# Side-chain changes in a minibinder against a betaproteobacterial carbonic anhydrase

The starting design was a 71-residue minibinder, a strand followed by three helices, modelled against a carbonic anhydrase from Betaproteobacteria.

Starting design: MIFIIALKDKKDSKNPEYKLILSLLKKSDKIADEKPNWKEARKEILRKIASGEIGPNGHWTAEALKRRRKQ

Target: MTGCDPGDIFVVRNIANLVPPCAPDAPPGVSSAIEFAVCGLEVARIIVLGHARCGGIRALMSGTRISEEAEQTGFVARWMRLAEPVRRDVLRELHHKHGDEQCRAAELASILHSLDNLLTYPWIRRRVEAGTLAMHGWYFDLAAGTLLAYSARKQEFLPILDPVAVNVPRAA

A model of the two together, with the target as the first chain:
């Protein structure tokens, strides 16, 4: 089940928008969905869509276990290790920032980390190099009503959805 | 809550969701006119957030833009 309904849109959902690197021991569920989309459906675009207030990223950054019972099996903790390089880099670069700033930085960096991991798949790398597949990193903040896309040229996330004026108080 | 969204090339689709995503991709294409080294991009955005050049939302601050023009 893809979550994709009519037309040619294919959607993969997981905790924290993580893409495992291509490896024999990679978790197969995500890697097989990506393989099906790229090799089977021959999609022309991949979007890694992250979002504000991501619970998985918050848990990663705080070190807080989900529960004592879940720690015994450790599935979420093992999954979130895919983002350990992001956690390490954020703590190194932003050690003097508050936790909310660290979490938002990790949310943004995680999108770029997943894009890097997508390129570890040979058939993705080949099609990106050939120009038949394009990849995008987007960040959605529901509370702010904003959608951003990463721009390599400008080295920042930039809005691609115009804010609705009705969401801004007019009495200012 | 996090999506990897993949799209086929179907320019004549009448699907409203496909049309919306395609219009956003056209805007995204305009601002992403290079193919980045994603690992270096990740490191660079964190350094700029740490320095205050980019605000927590990933955008350049007005103050940082003024300094960038001076260089």
């Amino acid at each position: 089940m893809t979550g994709c309904d009519p037309g040619d849109i294919f959607v993969v959902r997981n905790i924290a928008n993580l893409v495992p690197p291509c490896a024999p021991d990679a978790p197969p569920g995500v890697s097989s969905a990506i393989e099906f989309a790229v090799c089977g459906l021959e999609v022309a675009r991949i979007i890694v869509l992250g979002h504000a207030r991501c619970g998985g990223i918050r848990a990663l950054m705080s070190g807080t276990r989900i529960s004592e019972e879940a720690e015994q099996t450790g599935f979420v903790a093992r999954w979130m290790r895919l983002a350990e390089p992001v956690r390490r880099d954020v703590l190194r670069e932003l050690h003097h920032k508050h936790g909310d700033e660290q979490c938002r930085a990790a949310e943004l960096a995680s999108i770029l980390h997943s894009l890097d991991n997508l390129l570890t798949y040979p058939w993705i790398r080949r099609r990106v190099e050939a120009g038949t597949l394009a990849m995008h990193g987007w960040y959605f903040d529901l509370a702010a009503g904003t959608l951003l896309a990463y721009s390599a040229r400008k080295q920042e996330f930039l809005p691609i959805l115009d804010p609705v004026a009705v969401n801004v108080p007019r009495a200012a | 809550m996090i999506f990897i969204i993949a799209l086929k090339d179907k320019k004549d689709s009448k699907n409203p969701e496909y049309k919306l995503i395609l219009s956003l991709l056209k805007k995204s294409d305009k601002i992403a006119d290079e193919k980045p080294n994603w690992k270096e991009a990740r490191k660079e955005i964190l350094r700029k957030i740490a320095s205050g050049e980019i605000g927590p939302n990933g955008h350049w601050t007005a103050e940082a833009l003024k300094r960038r023009r001076k260089q």

The binder's strand made backbone hydrogen bonds with target Phe10 and Val12 on one side and Ile47 and Leu49 on the other. Helix 1 lay across target His136 and Trp138, helix 2 met the helical surface around target Asp89 and Leu112, and the following loop reached target Phe157. All structures and binding outcomes here were predicted by computer, not measured.

## Round 1: Ala6Phe/Ser28Asn/Ile45Leu

In the binder's strand, Ala6 touched target Val43. Ser28 in helix 1 hydrogen-bonded to target His136 and Trp138, and Ile45 in helix 2 rested against target Tyr150 and Phe157. Predicted affinity increased, and all three changes were kept.

Phe6 reached a hydrophobic cluster including target Phe10, Val12, Ile34 and Ile46. Asn28 preserved the hydrogen bonds, while Leu45 exchanged target Tyr150 for Leu108 and Leu112. Greater nonpolar burial probably helped, although no change was tested alone.

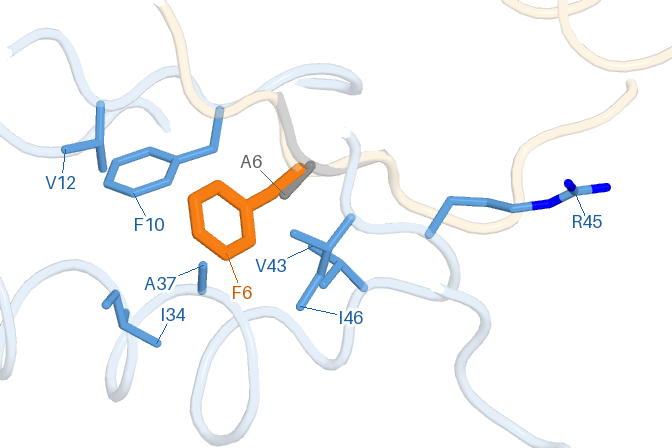
Ala6Phe, with the old side chain gray, the new one orange, and target residues including Phe10, Val12 and Ile34 blue. Only one of the repeated predictions is pictured each time, with dashes for its possible hydrogen bonds; the description keeps to bonds found in a majority of the models.

## Round 2: Lys8Met/Glu17Ile/Lys27Gln

The binder's loop residue Lys8 lay against target Gly7 and Asp8. In helix 1, Glu17 grazed target Ile9 and Lys27 touched target Ile160. The combination was predicted to be neutral and was not retained.

Met8 extended to target Leu41 and Val43, and Ile17 settled against target Ile9. Small losses elsewhere may have offset this added packing.

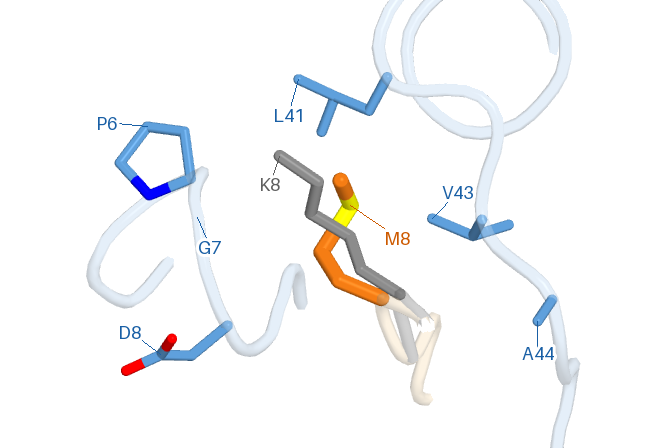
Lys8Met beside target Gly7, Asp8, Leu41 and Val43.

## Round 3: Ile54Leu/Pro56Ala

In the loop after binder helix 2, Ile54 contacted target Glu156, whereas Pro56 had no consistent partner. Predicted affinity was essentially unchanged, so the round 1 design stood.

Leu54 kept the same partner. Ala56 met target Arg104 while binder Trp60 lost it, suggesting an even exchange.

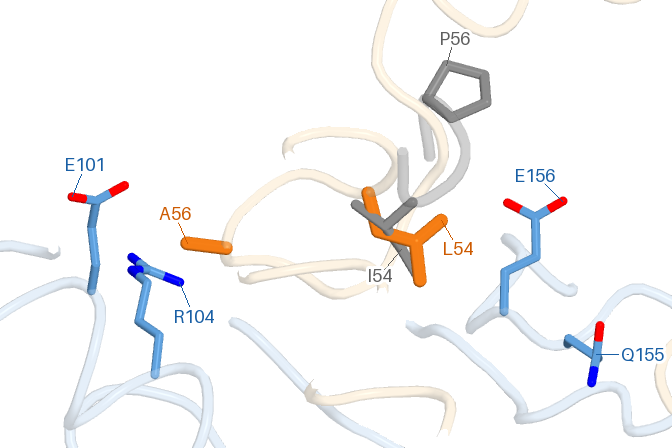
Ile54Leu/Pro56Ala with target Arg104 and Glu156.

## Round 4: Ile21Tyr/Leu25His

On binder helix 1, Ile21 only brushed target Ile9, Ile47 and Trp138, while Leu25 nestled among target Arg45, Ile47, His136 and Trp138. Predicted affinity decreased sharply, and the pair was discarded.

Tyr21 leaned on target Ile9. His25 hydrogen-bonded to target His136 but lost Ile47 and Trp138. A polar ring was probably a poor substitute for leucine on this largely nonpolar patch, though the bulkier tyrosine may have contributed.

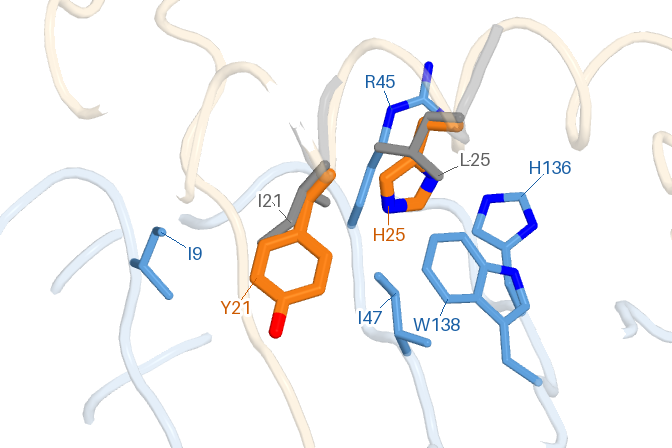
Ile21Tyr/Leu25His among target Ile9, Ile47, His136 and Trp138.

## Round 5: Phe3Gly/Arg42Lys

Phe3 in the binder's strand contacted target Val11 and Arg13. Arg42 in helix 2 formed a salt bridge with target Asp89 and lay along Ala109, Leu112 and His113. The pair was predicted to be beneficial and joined the best design so far.

Gly3 gave up the side-chain packing but kept its backbone bond to target Leu49. Lys42 retained arginine's contacts and added a hydrogen bond to target His113. Either that bond or an easier fit of the strand could explain the gain.

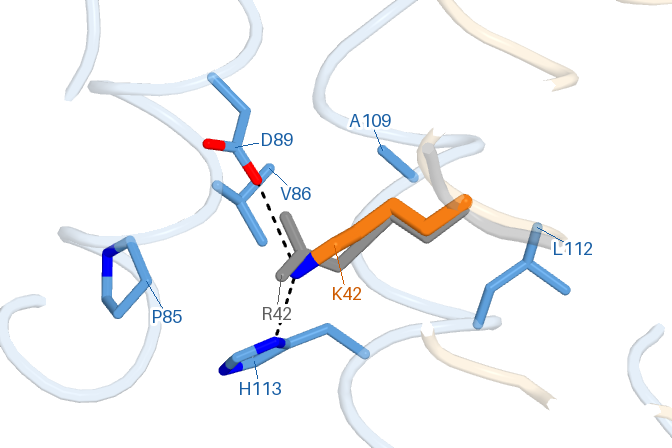
Arg42Lys with target Asp89, Leu112 and His113.

## Round 6: Ile4Asn/Lys42Met/Trp60Glu

The binder's strand residue Ile4 touched target Asn17 and Val19, Lys42 bonded to target Asp89 and His113, and loop residue Trp60 engaged target Glu156. The predicted effect was neutral, and none of the changes was adopted.

Asn4 hydrogen-bonded to the backbone of target Asn17 and Leu49. Met42 kept its packing without the polar bonds, and Glu60 made no lasting contact. New bonds at the strand may have balanced these losses.

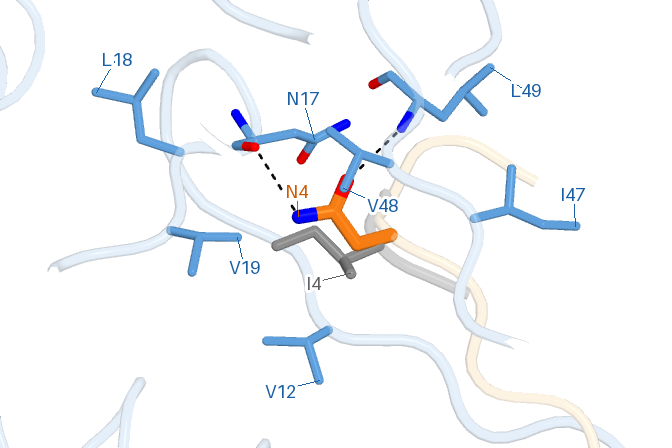
Ile4Asn near target Asn17, Val48 and Leu49.

## Round 7: Glu17Ala/Trp38Met/Glu53Asp

Trp38 in binder helix 2 spanned target Leu112, Leu115, Asp116, Leu119, Met135 and Tyr150. Binder Glu17 scarcely reached target Ile9, and loop residue Glu53 had no stable partner. Predicted affinity decreased, leaving the round 5 design in place.

Met38 no longer reached target Leu119 or Met135. Because the other two positions remained peripheral, incomplete filling of the tryptophan's site was the likeliest cause.

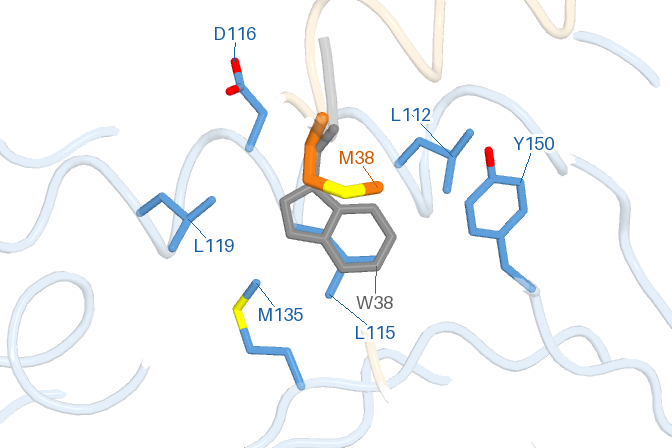
Trp38Met amid target Leu112, Leu119, Met135 and Tyr150.

## Round 8: Ile21Leu/Arg69Gln

Binder Ile21 sat at the edge of target Ile9, Ile47 and Trp138, and Arg69 in helix 3 lay outside the interface. With predicted affinity about level, neither change was kept.

Leu21 fitted more closely against target Ile9 and Trp138, apparently to little advantage, and Gln69 remained unengaged.

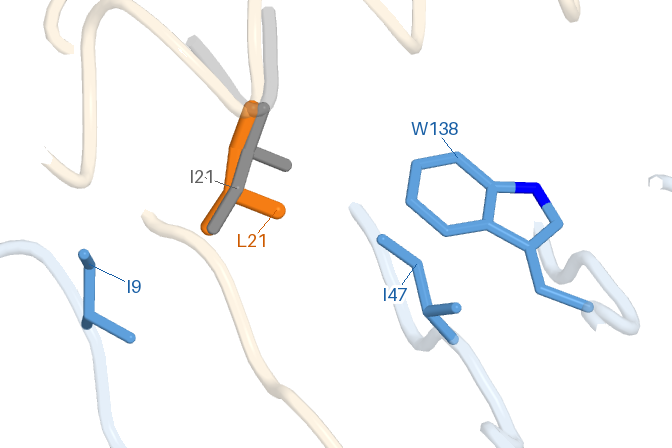
Ile21Leu beside target Ile9, Ile47 and Trp138.

## Round 9: Lys42Ile/Ala64Arg

Binder Lys42 linked target Asp89 and His113, whereas Ala64 in helix 3 made no regular contact. These changes were predicted to be neutral and were set aside.

Ile42 touched target Leu112 and His113 but lost the polar bonds, while Arg64 formed a salt bridge with target Glu156. The new bridge may have replaced the old, or, as round 6 also suggested, charge at position 42 was dispensable.

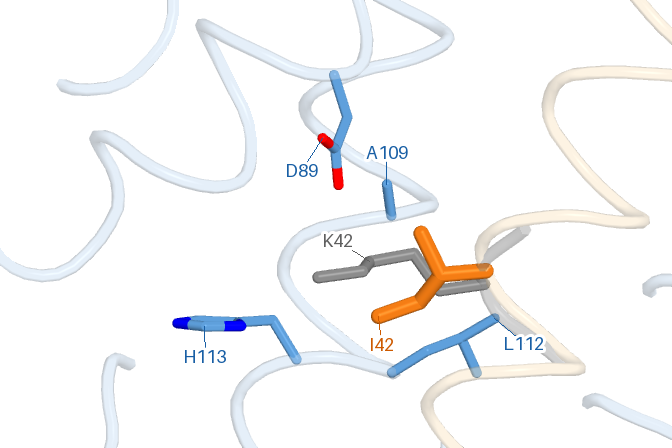
Lys42Ile with target Asp89, Leu112 and His113.

## Round 10: Ile5Lys/Leu46Phe

Ile5 in the binder's strand paired with the backbone of target Ile47, and Leu46 in helix 2 contacted target Asp89, Val90, Glu93 and Ala109. The pair was predicted to be deleterious and was dropped.

Lys5 kept its backbone bond and Phe46 added target Leu94, but binder Gly3, Ile4 and Leu7 each lost contact with a partner. Lysine may have unsettled the strand, although crowding by phenylalanine could not be excluded.

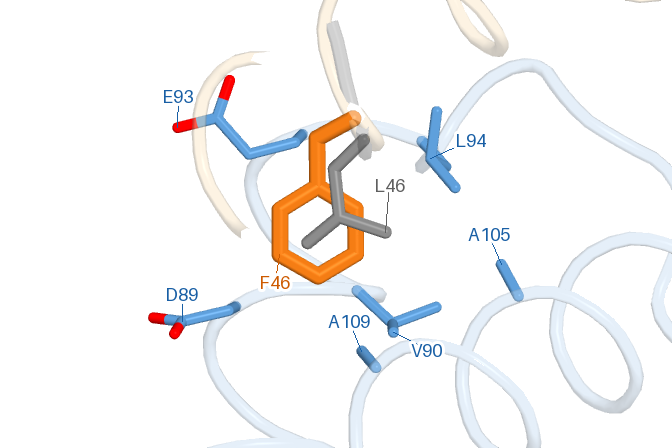
Leu46Phe against target Val90, Glu93, Leu94 and Ala109.

## Round 11: Leu7Gln/Leu25Trp/Asn57Ile

At the end of the binder's strand, Leu7 touched target Ile9 and Arg45. Leu25 covered the patch around target Ile47 and Trp138, and loop residue Asn57 skimmed target Arg104, Leu108 and Leu148. Predicted affinity fell below that of the best design so far, which was retained.

Gln7 hydrogen-bonded to target Arg45 but lost Ile9, Trp25 spread to target Ala134 and Met135, and Ile57 met target Leu108, Tyr139 and Leu148. However, binder Asn28 lost its hydrogen bond to target Trp138, and binder Asp29 its salt bridge to target Arg45. The large indole may have displaced helix 1.

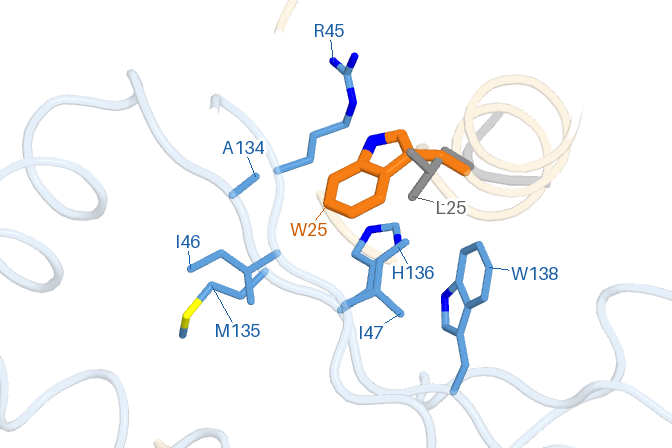
Leu25Trp among target Arg45, Met135, His136 and Trp138.

## Round 12: Ile4Val/Ile49Val

Binder Ile4 contacted target Asn17 and Val19, and Ile49 in helix 2 touched target Leu94 and Ala105. Shortening both made little difference to predicted affinity, and the isoleucines stayed.

Val4 kept only its backbone bond to target Val12, and Val49 only its contact with target Leu94. The lost packing evidently mattered little.

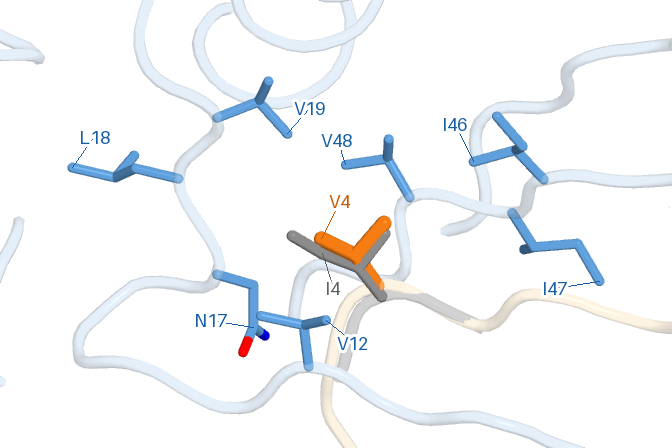
Ile4Val near target Val12, Asn17 and Val19.

## Round 13: Ile4Trp/Gly58Ile/Leu65Phe

Binder Ile4 lay against target Asn17 and Val19, loop residue Gly58 paired with the backbone of target Phe157, and Leu65 in helix 3 had no persistent contact. A decrease in predicted affinity ruled out this set.

Trp4 reached target Leu18, Val30 and Ile34, and Phe65 met target Pro163. Yet binder Phe6 lost target Ile34 and Val38, and Ile58 lost the backbone bond. Competition between the aromatic rings, or distortion of a loop suited to glycine, could account for the result.

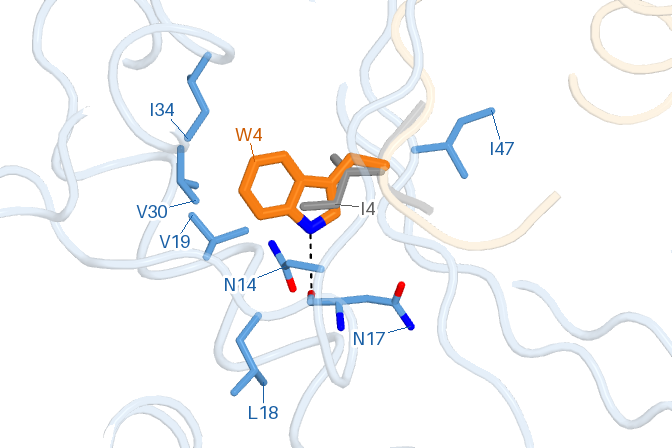
Ile4Trp with target Leu18, Val19, Val30 and Ile34.

## Round 14: Phe6Leu/Asp9Asn/Arg67Glu

Binder Phe6 filled the cluster around target Phe10, loop residue Asp9 grazed target Ala44, and Arg67 in helix 3 lacked a partner. The outcome was neutral for predicted affinity, and the round 5 design remained.

Leu6 held target Phe10, Ala37, Val43 and Ile46 but lost Val12, Ile34 and Val38, while the other two positions stayed peripheral. A medium-sized hydrophobic side chain thus seemed sufficient.

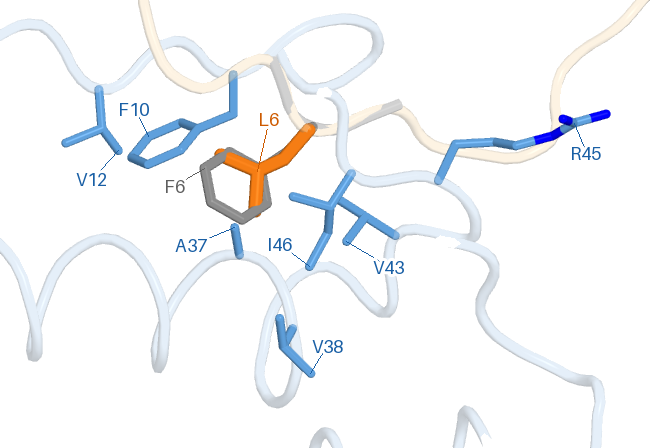
Phe6Leu amid target Phe10, Ala37, Val43 and Ile46.

## Round 15: Leu7Lys/Leu45Glu

Binder Leu7 touched target Ile9 and made backbone bonds to Ala44 and Arg45, while binder Leu45 sat among target Leu108, Leu112 and Phe157. Introducing the charges was predicted to be deleterious, so both leucines were kept.

Lys7 lost nearly all contact, and binder Gly3 and Ile4 also lost backbone bonds. Glu45 no longer reached target Leu108. Loosened strand pairing and a carboxylate in nonpolar surroundings were both plausible costs.

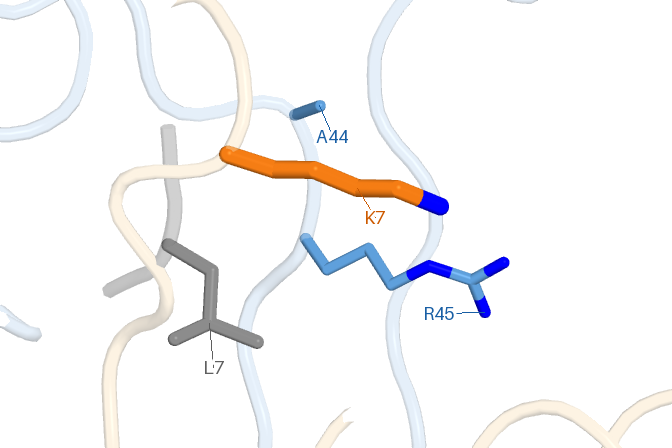
Leu7Lys beside target Ala44 and Arg45, with the old binder laid onto the new pose.

## Round 16: Lys48Leu/His59Gln

Lys48 in binder helix 2 hydrogen-bonded to the backbone of target Lys154 and Gln155, and the binder's loop residue His59 touched target Leu148. Predicted affinity increased, and both changes were carried forward.

Leu48 rested against target Gln155, and Gln59 hydrogen-bonded to the backbone of target Phe157. Binder Pro56 also gained a backbone bond to target Arg104. Firmer anchoring of the loop was a plausible explanation, but the two changes were not separated.

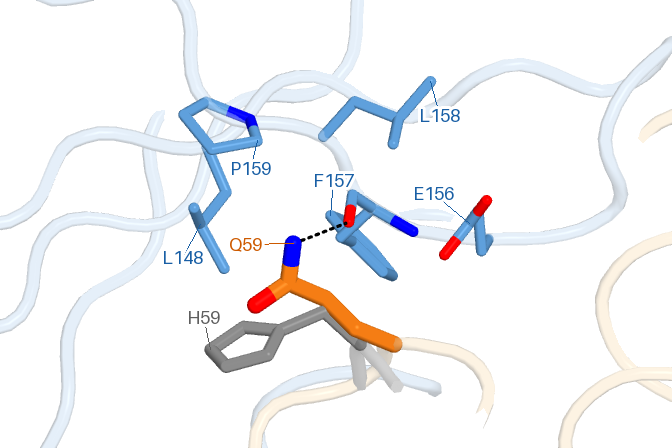
His59Gln near target Leu148, Phe157 and Pro159.

## The final design and the target's preferences

The round 16 design was the best overall, with predicted affinity far above that of the start. It carried Phe3Gly/Ala6Phe/Ser28Asn/Arg42Lys/Ile45Leu/Lys48Leu/His59Gln.

Final design: MIGIIFLKDKKDSKNPEYKLILSLLKKNDKIADEKPNWKEAKKELLRLIASGEIGPNGQWTAEALKRRRKQ

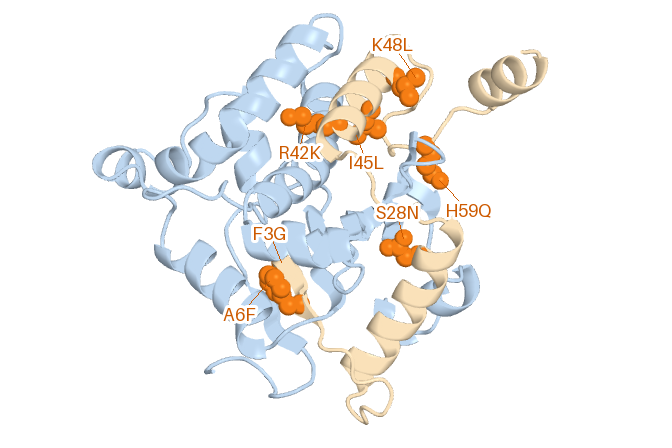
The final complex, with the target pale blue, the binder pale orange, and side chains that differ from the start as orange spheres.

Because changes came in groups, preferences at single positions remain inferences. The predictions favored a binder strand paired with the target along positions 3 to 7, with phenylalanine or leucine at 6 and aliphatic residues at 5 and 7. Glycine sufficed at 3, and position 4 tolerated isoleucine, valine or asparagine.

On the binder's helices, they favored leucine at 25 against target Ile47 and Trp138, tryptophan at 38 beside target Leu115 and Met135, and leucines at 45 and 46. Hydrogen bonds from binder Asn28 and Lys42 complemented this packing, although 42 also accepted nonpolar residues. Binder Leu48, Gly58 and Gln59 suited the target strand around Gln155 and Phe157.

The predictions disfavored combinations that put polar or charged residues at binder positions 5, 7, 25 or 45, shrank Trp38, replaced Gly58, or introduced large aromatics at 4, 21, 25 or 46. Added bulk appeared useful only where it left the neighboring backbone pairing and packing intact.